The target is NADPH-dependent 7-cyano-7-deazaguanine reductase from Actinomycetes.

Target sequence: MDAGGLETFPAPAGIGVVRFRTAELTAFCPVTAQPDLYAMDFGYLPDDRCLESKSFKLYLHSFRDRGIFCETLAVTLLQDLVAVLRPRAATVRLEQQVRGGLVLHAQADHEGGVR

Starting minibinder sequence: NPGYKVKAWVTAPGGTQINIDLNDPNMLKKLKKDFKKMIKKEKKVLSEKELKDFKKELKIILIQYLDFVSQ

Co-folded model of the target and the binder:
Amino acid sequence: MDAGGLETFPAPAGIGVVRFRTAELTAFCPVTAQPDLYAMDFGYLPDDRCLESKSFKLYLHSFRDRGIFCETLAVTLLQDLVAVLRPRAATVRLEQQVRGGLVLHAQADHEGGVR
Amino acid sequence: NPGYKVKAWVTAPGGTQINIDLNDPNMLKKLKKDFKKMIKKEKKVLSEKELKDFKKELKIILIQYLDFVSQ
Repeated sequence: MDAGGLETFPAPAGIGVVRFRTAELTAFCPVTAQPDLYAMDFGYLPDDRCLESKSFKLYLHSFRDRGIFCETLAVTLLQDLVAVLRPRAATVRLEQQVRGGLVLHAQADHEGGVR
Repeated sequence: NPGYKVKAWVTAPGGTQINIDLNDPNMLKKLKKDFKKMIKKEKKVLSEKELKDFKKELKIILIQYLDFVSQ
């Protein structure tokens, strides 16, 4: 499922930073074909739209069948979310579930223009 | 696209951080060297089983970046 399923609603007056966090993002490793399990932290400063949470959860679930590198996933999520939200700023941070005590991190950042 | 910035890094149980510079033409050589140093440090505190798993994961990370560069 692409970003076409993401829904938004008018941002409430006076809202600050909005955050969504999940430990339940799954995709495949392109190299091993094994599941990669991610914690994701998405934060944004709304312009005039906020993200509808049910559609966002369905969108994230759709990655379970996709082979994708961690860095590419962070960018894909950010680009899709920015396209529907047009936020003043946004950050996606991923932490890939660790084996052997390792954590692989990727962070993608967007700065919007002045309206 | 100048509107986006991307960074990546690996952390070990002891807190050592290795940055991954996707634009460095010597990224793989540098990463291999940094991983050898990380293994040497973790060898002092990990069990044999934990160290085996640690090395396996580092190898997978290297293979991922080798495939990424080859595309």

All structures and binding effects here are computed predictions that await testing by experiment.

## Trial 1: E57R

E57, in the binder's second helix, rests against target loop residue R99. True or false: E57R would boost the binder's affinity.

Result: False; predicted affinity stays level, and the parent is kept. R57 still touches the target's R99, reaches L102 and hydrogen-bonds to Q96. Reversing the charge is tolerated, which suggests that a negative charge is not essential here.

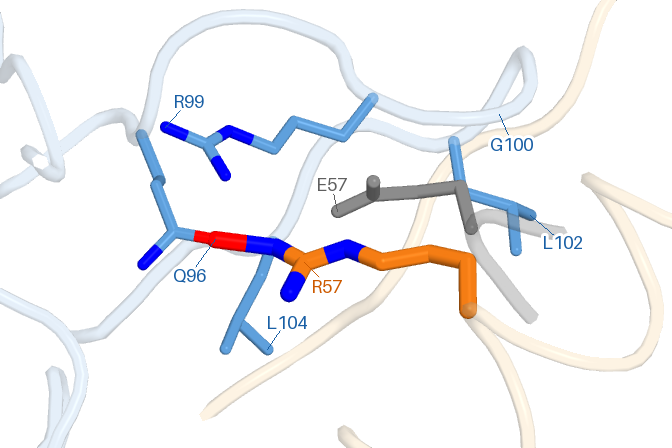
E57R, with the old side chain gray, the new one orange, and target residues including Q96, R99 and L102 blue. Throughout, dashed lines are the polar contacts of just the one model drawn; only those that persist from model to model count as bonds in the text.

## Trial 2: Q64M

Q64, also in the second helix, touches target C29, V31 and F69. Does Q64M make the binder less sticky?

Result: No, it is predicted to be about equally sticky. Methionine keeps only the F69 contact, while binder E57 gains a salt bridge to target R99. Glutamine's amide seems dispensable in this parent.

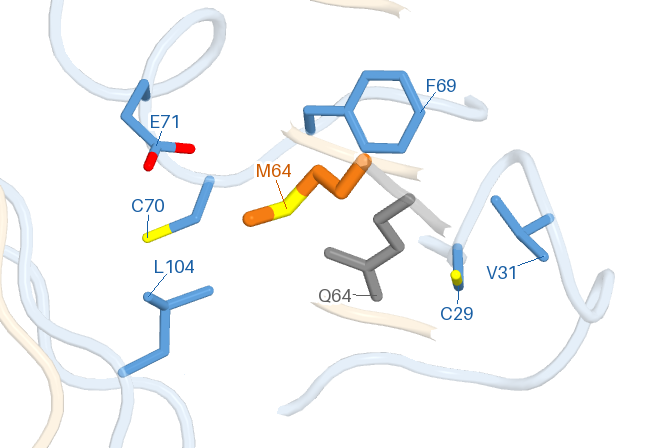
Q64M near target C29, V31 and F69.

## Trial 3: W9R

W9, on the binder's first strand, lies against target R93, H105 and Q107, and its backbone pairs with that of H105. Should W9R go into an affinity-maturation round?

Result: Yes; it is predicted to boost binding and joins the parent. R9 keeps just the backbone hydrogen bond, but elsewhere binder D67 gains contact with target F69, and binder F68 with target E71 and V75. The benefit may come from better seating of the second helix.

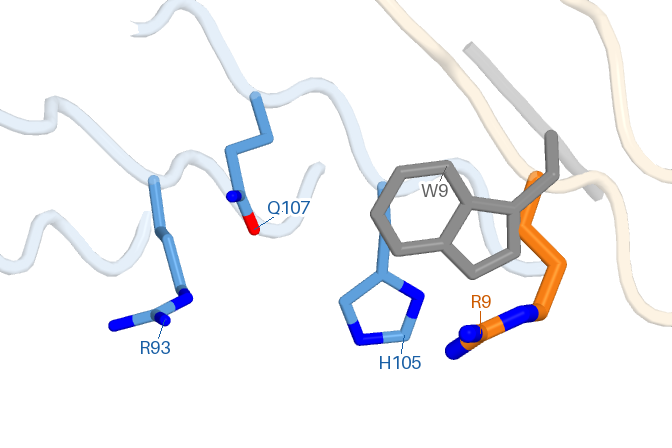
W9R beside target R93, H105 and Q107.

## Trial 4: P13Y

Binder P13, in the loop after the first strand, touches target G101. Does P13Y help or hurt?

Result: It hurts predicted binding. Y13 retains the contact, adds a backbone hydrogen bond to G101 and reaches target V98, while binder Y4 loses target H110. The local gains do not explain the decline; proline's rigidity may help shape the loop.

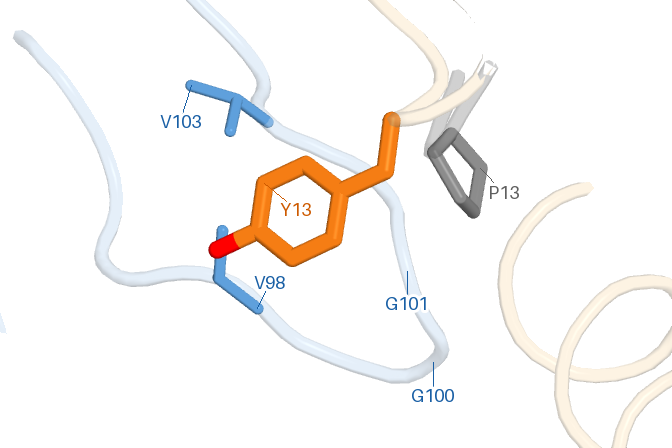
P13Y near target V98 and G101.

## Trial 5: L22F

Binder loop residue L22 leans on E71 in a target helix. Would the L22F variant outcompete the parent?

Result: Plausibly not; they are modelled as evenly matched. F22 meets the same glutamate, so the aromatic ring appears to offer little beyond what leucine supplies.

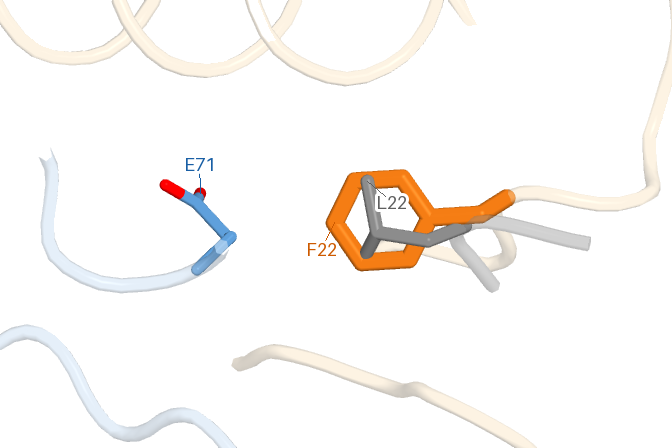
L22F beside target E71.

## Trial 6: Q64R

In the current parent, Q64 touches target F69 and hydrogen-bonds to the backbone of C70. True or false: Q64R would raise affinity.

Result: False; predicted affinity drops sharply. R64 contacts target F69, E71 and L104, but loses the hydrogen bond and sits close to R99. Since uncharged methionine is tolerated here, repulsion between the two arginines is a likely cause.

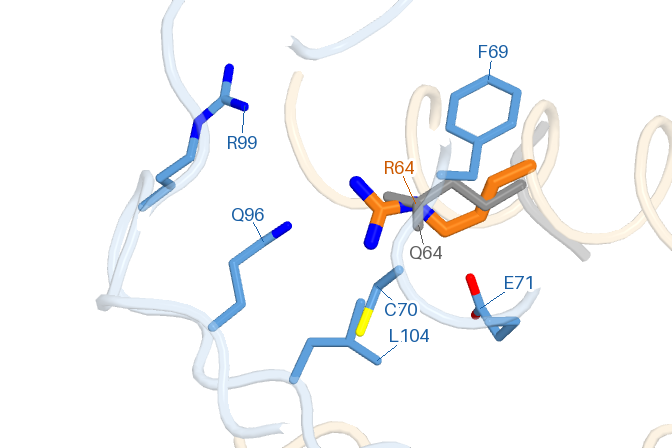
Q64R among target F69, C70, E71, R99 and L104.

## Trial 7: A8K

A8, on the binder's first strand, only grazes target E71, L104, H105 and A106. Is the A8K variant less sticky?

Result: Yes, it is predicted to be far less sticky. K8 presses against target E71 and L104 and forms a salt bridge with E71. Fitting a long, charged chain into a space suited to alanine probably costs more than the bridge returns.

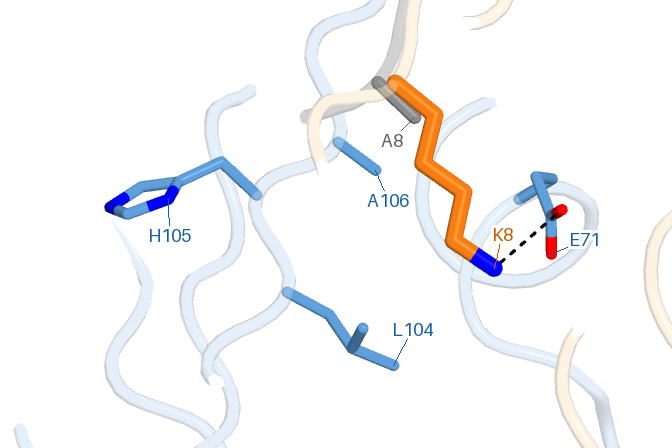
A8K near target E71, L104, H105 and A106.

## Trial 8: T11Y

Binder T11, further along that strand, shares a backbone hydrogen bond with target V103. Does T11Y belong in an affinity-maturation round?

Result: Optional; computed binding seems unaffected, and the parent keeps threonine. Y11 preserves the bond and lays its side chain against target V103 and H105. Backbone pairing may be what counts at this position.

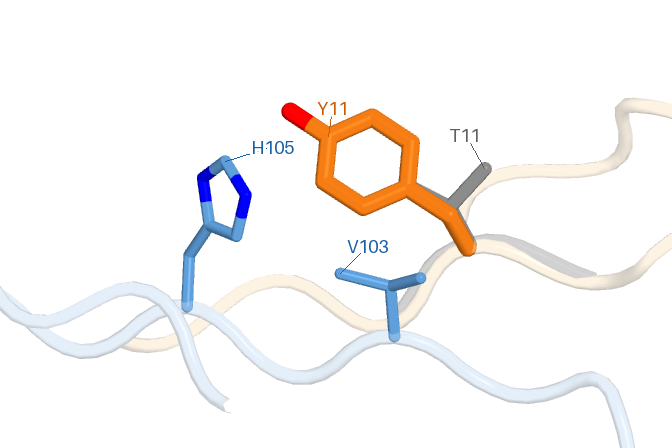
T11Y beside target V103 and H105.

## Trial 9: F54M

F54, in the binder's second helix, sits against target loop residue L102. Does F54M help or hurt?

Result: It helps predicted binding, so the parent now carries W9R and F54M. M54 still meets L102, binder V10 and E57 now touch it too, and binder Q64 gains a hydrogen bond to target E71. Flexible methionine may let its neighbours close around the leucine better than a rigid ring does.

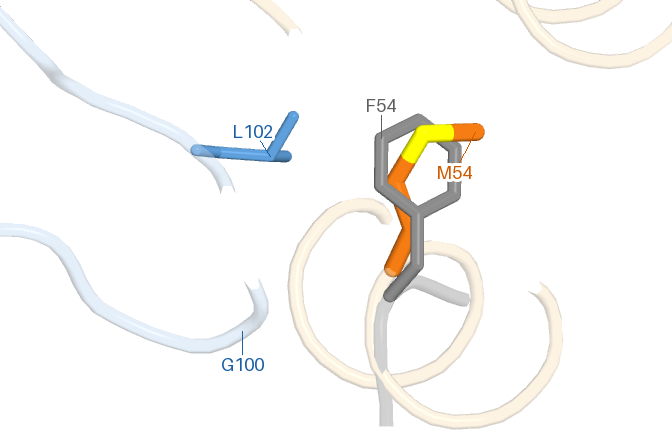
F54M near target G100 and L102.

## Trial 10: E57D

Binder E57 now contacts target R99, G100 and L102, with a salt bridge to R99. Would the E57D variant outcompete the parent?

Result: No, it is expected to lose. D57 keeps those neighbours and adds target V98, but trades the salt bridge for hydrogen bonds to the backbone of R99 and G100. Given that arginine is tolerated in an earlier parent, side-chain length may matter more than charge.

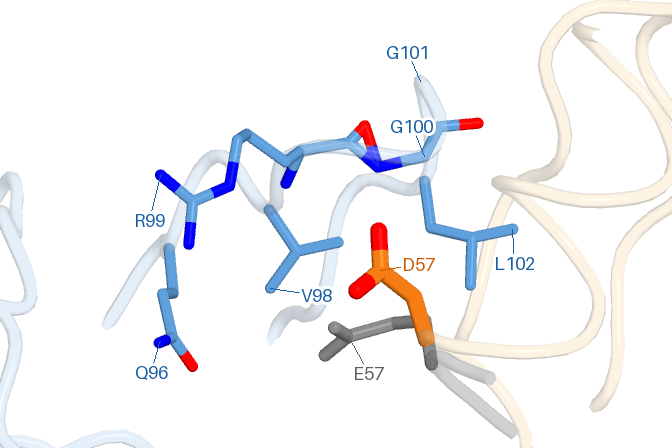
E57D beside target V98, R99, G100 and L102.

## Trial 11: K5N

Binder K5, on the first strand, pairs through its backbone with target D109. True or false: K5N would boost affinity.

Result: False; computed affinity holds steady. N5 makes the same backbone hydrogen bond, which presumably needs no help from lysine's charge.

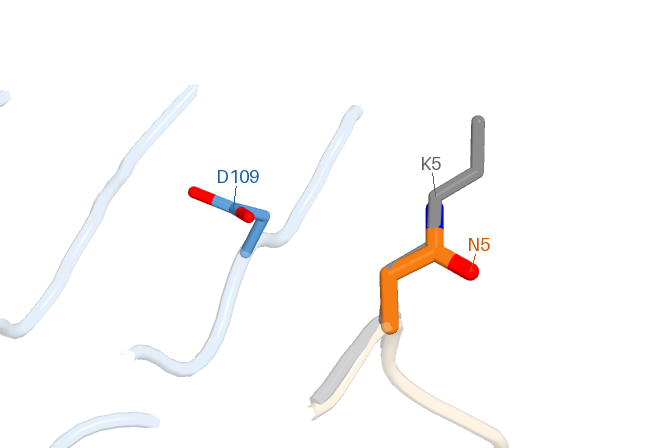
K5N opposite target D109.

## Trial 12: F68N

F68, late in the binder's second helix, rests on target helix residues E71 and V75. With F68N, does the binder become less sticky?

Result: Yes, much less sticky by prediction. N68 finds no lasting contact, and binder D67 loses target F69. Binder A8 and Y65 pick up contacts with target E71, but these apparently cannot replace a large nonpolar ring against the helix.

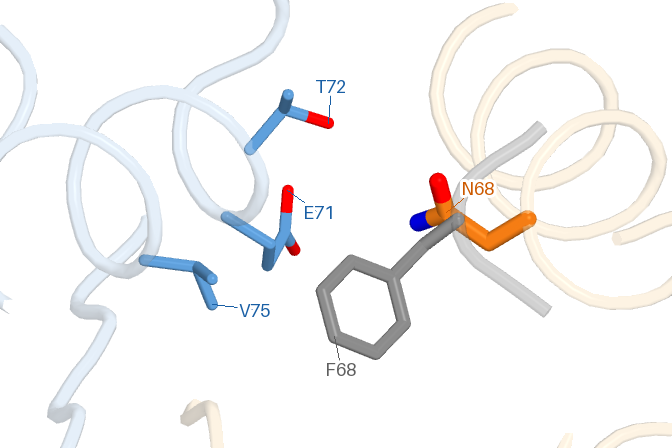
F68N near target E71, T72 and V75.

## Trial 13: K7R

Binder strand residue K7 lies against target Q107, and their backbones are hydrogen-bonded. Should K7R go forward to affinity maturation?

Result: Optional; predicted binding is about the same, and lysine stays. R7 reproduces both interactions, as might be expected when one long, positive side chain replaces another.

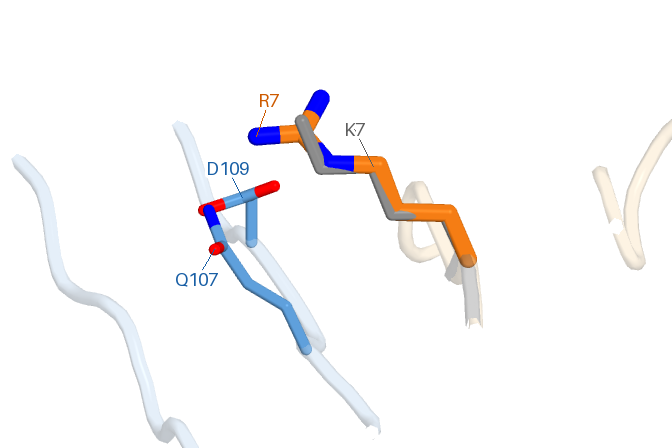
K7R beside target Q107 and D109.

## Trial 14: V10F

V10, on the binder's first strand, touches target L102. Does V10F help or hurt?

Result: It hurts predicted binding badly. F10 contacts target L104 in place of L102. The ring is probably too bulky to preserve the fit around L102, and valine's branched shape is also well suited to a strand.

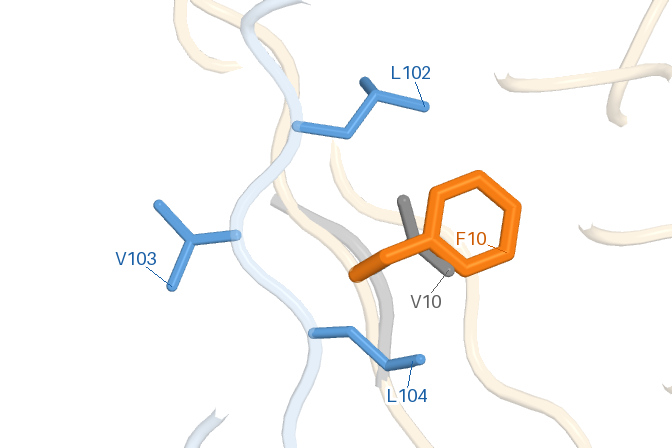
V10F alongside target L102, V103 and L104.

## Trial 15: K7D

The parent's K7 still touches target Q107 and pairs with its backbone. Would the K7D variant beat the parent to the target?

Result: No, the prediction is that it would lose. D7 keeps the backbone bond but no longer nestles against Q107, and binder Y4 loses target H110. The new carboxylate sits near target D109, a likely repulsion that lysine and arginine both avoid.

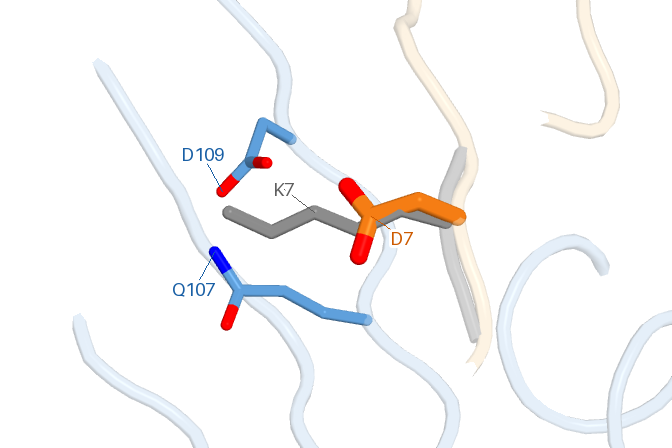
K7D beside target Q107 and D109.

## Trial 16: M38F

M38, in the binder's first helix, just brushes target L102. True or false: M38F would increase affinity.

Result: False; modelled affinity goes down. F38 makes fuller contact with L102, and binder Y65 touches and hydrogen-bonds to target E71. These gains do not account for the loss, though the ring may crowd its neighbours.

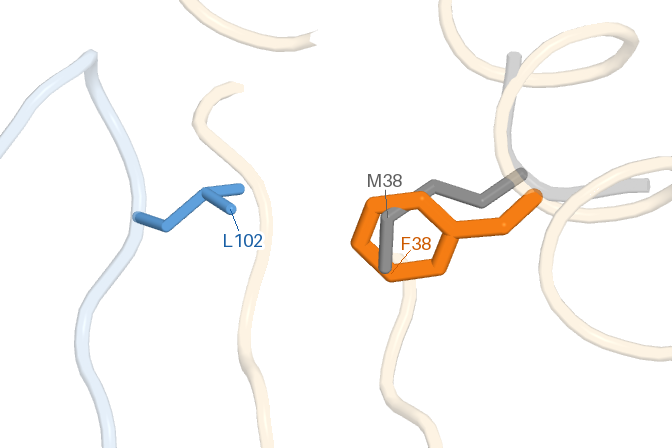
M38F near target L102.

## Trial 17: L22Y

Binder loop residue L22 still rests on target E71. Does L22Y leave the binder less sticky?

Result: No, it is computed to be about as sticky as the parent. Y22 keeps the contact and adds a hydrogen bond to E71. That bond may merely replace one with water, giving little net gain.

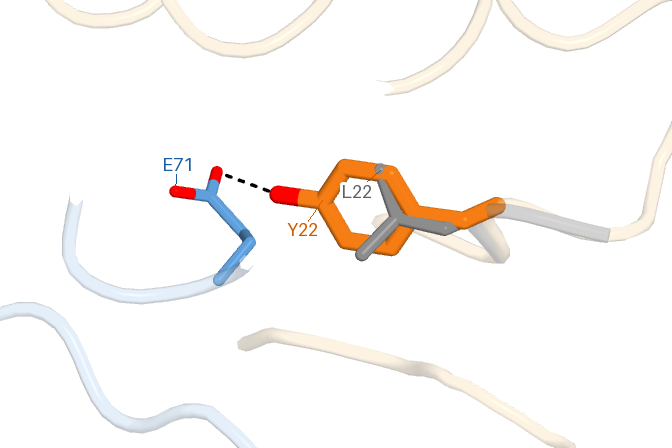
L22Y beside target E71.

## Trial 18: F68V

The ring of binder F68 lies across target E71 and V75. Should F68V enter an affinity-maturation round?

Result: No; it is predicted to undermine binding severely. V68 only skims target T72, although binder Y65 gains contact and a hydrogen bond with target E71. Nonpolar valine suffers as polar asparagine does, suggesting that this position needs size and reach.

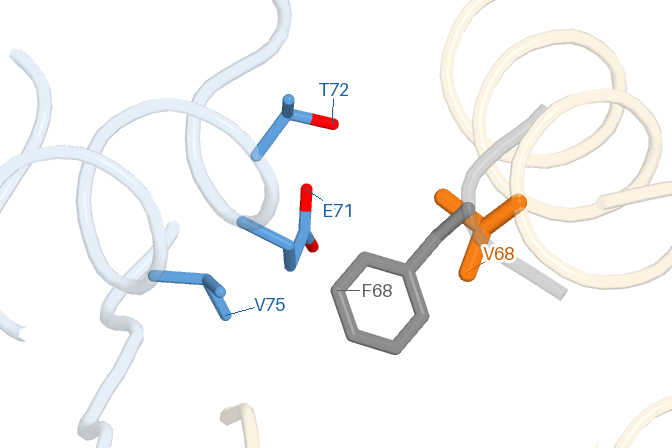
F68V near target E71, T72 and V75.

## The overall best design

The best design carries the mutations W9R and F54M. It is predicted to bind far better than the start, and its interface is modelled with confidence.

Final sequence: NPGYKVKARVTAPGGTQINIDLNDPNMLKKLKKDFKKMIKKEKKVLSEKELKDMKKELKIILIQYLDFVSQ

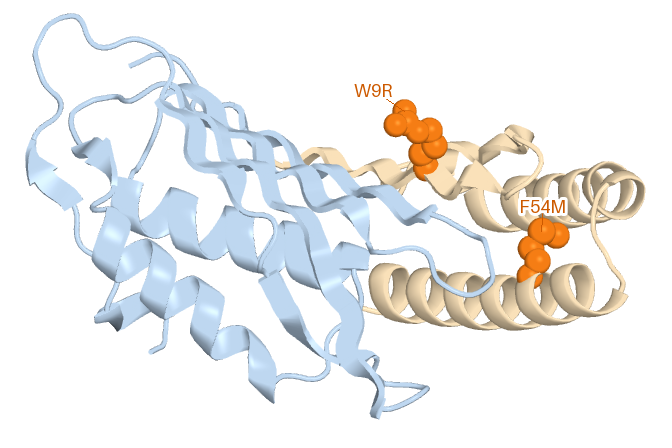
The final complex, with the target pale blue, the binder pale orange, and the side chains changed by W9R and F54M as orange spheres.

## What this target wants

The predictions favor a binder strand whose positions 5, 7, 9 and 11 pair by backbone with target D109, Q107, H105 and V103. Side chains there have some freedom, but arginine is preferred to tryptophan at 9, and lysine or arginine to aspartate at 7. Between them, compact A8 and V10 fare far better than the larger replacements tried, and proline is preferred to tyrosine at 13.

On the target helix, the predictions favor a large nonpolar ring at binder position 68, reaching target E71 and V75. Binder Y4 and V6 also meet this helix but are untested, while position 22 accepts leucine or an aromatic ring. Around target L102 and R99, the favored binder residues are methionine at 38 and 54 and a long side chain at 57. Position 64 accepts uncharged glutamine or methionine.

The predictions argue against adding rings around target L102, shortening binder residue 57 or 68, and placing a positive charge at 64 or a negative one at 7. An extra hydrogen bond or salt bridge does not by itself ensure stronger predicted binding.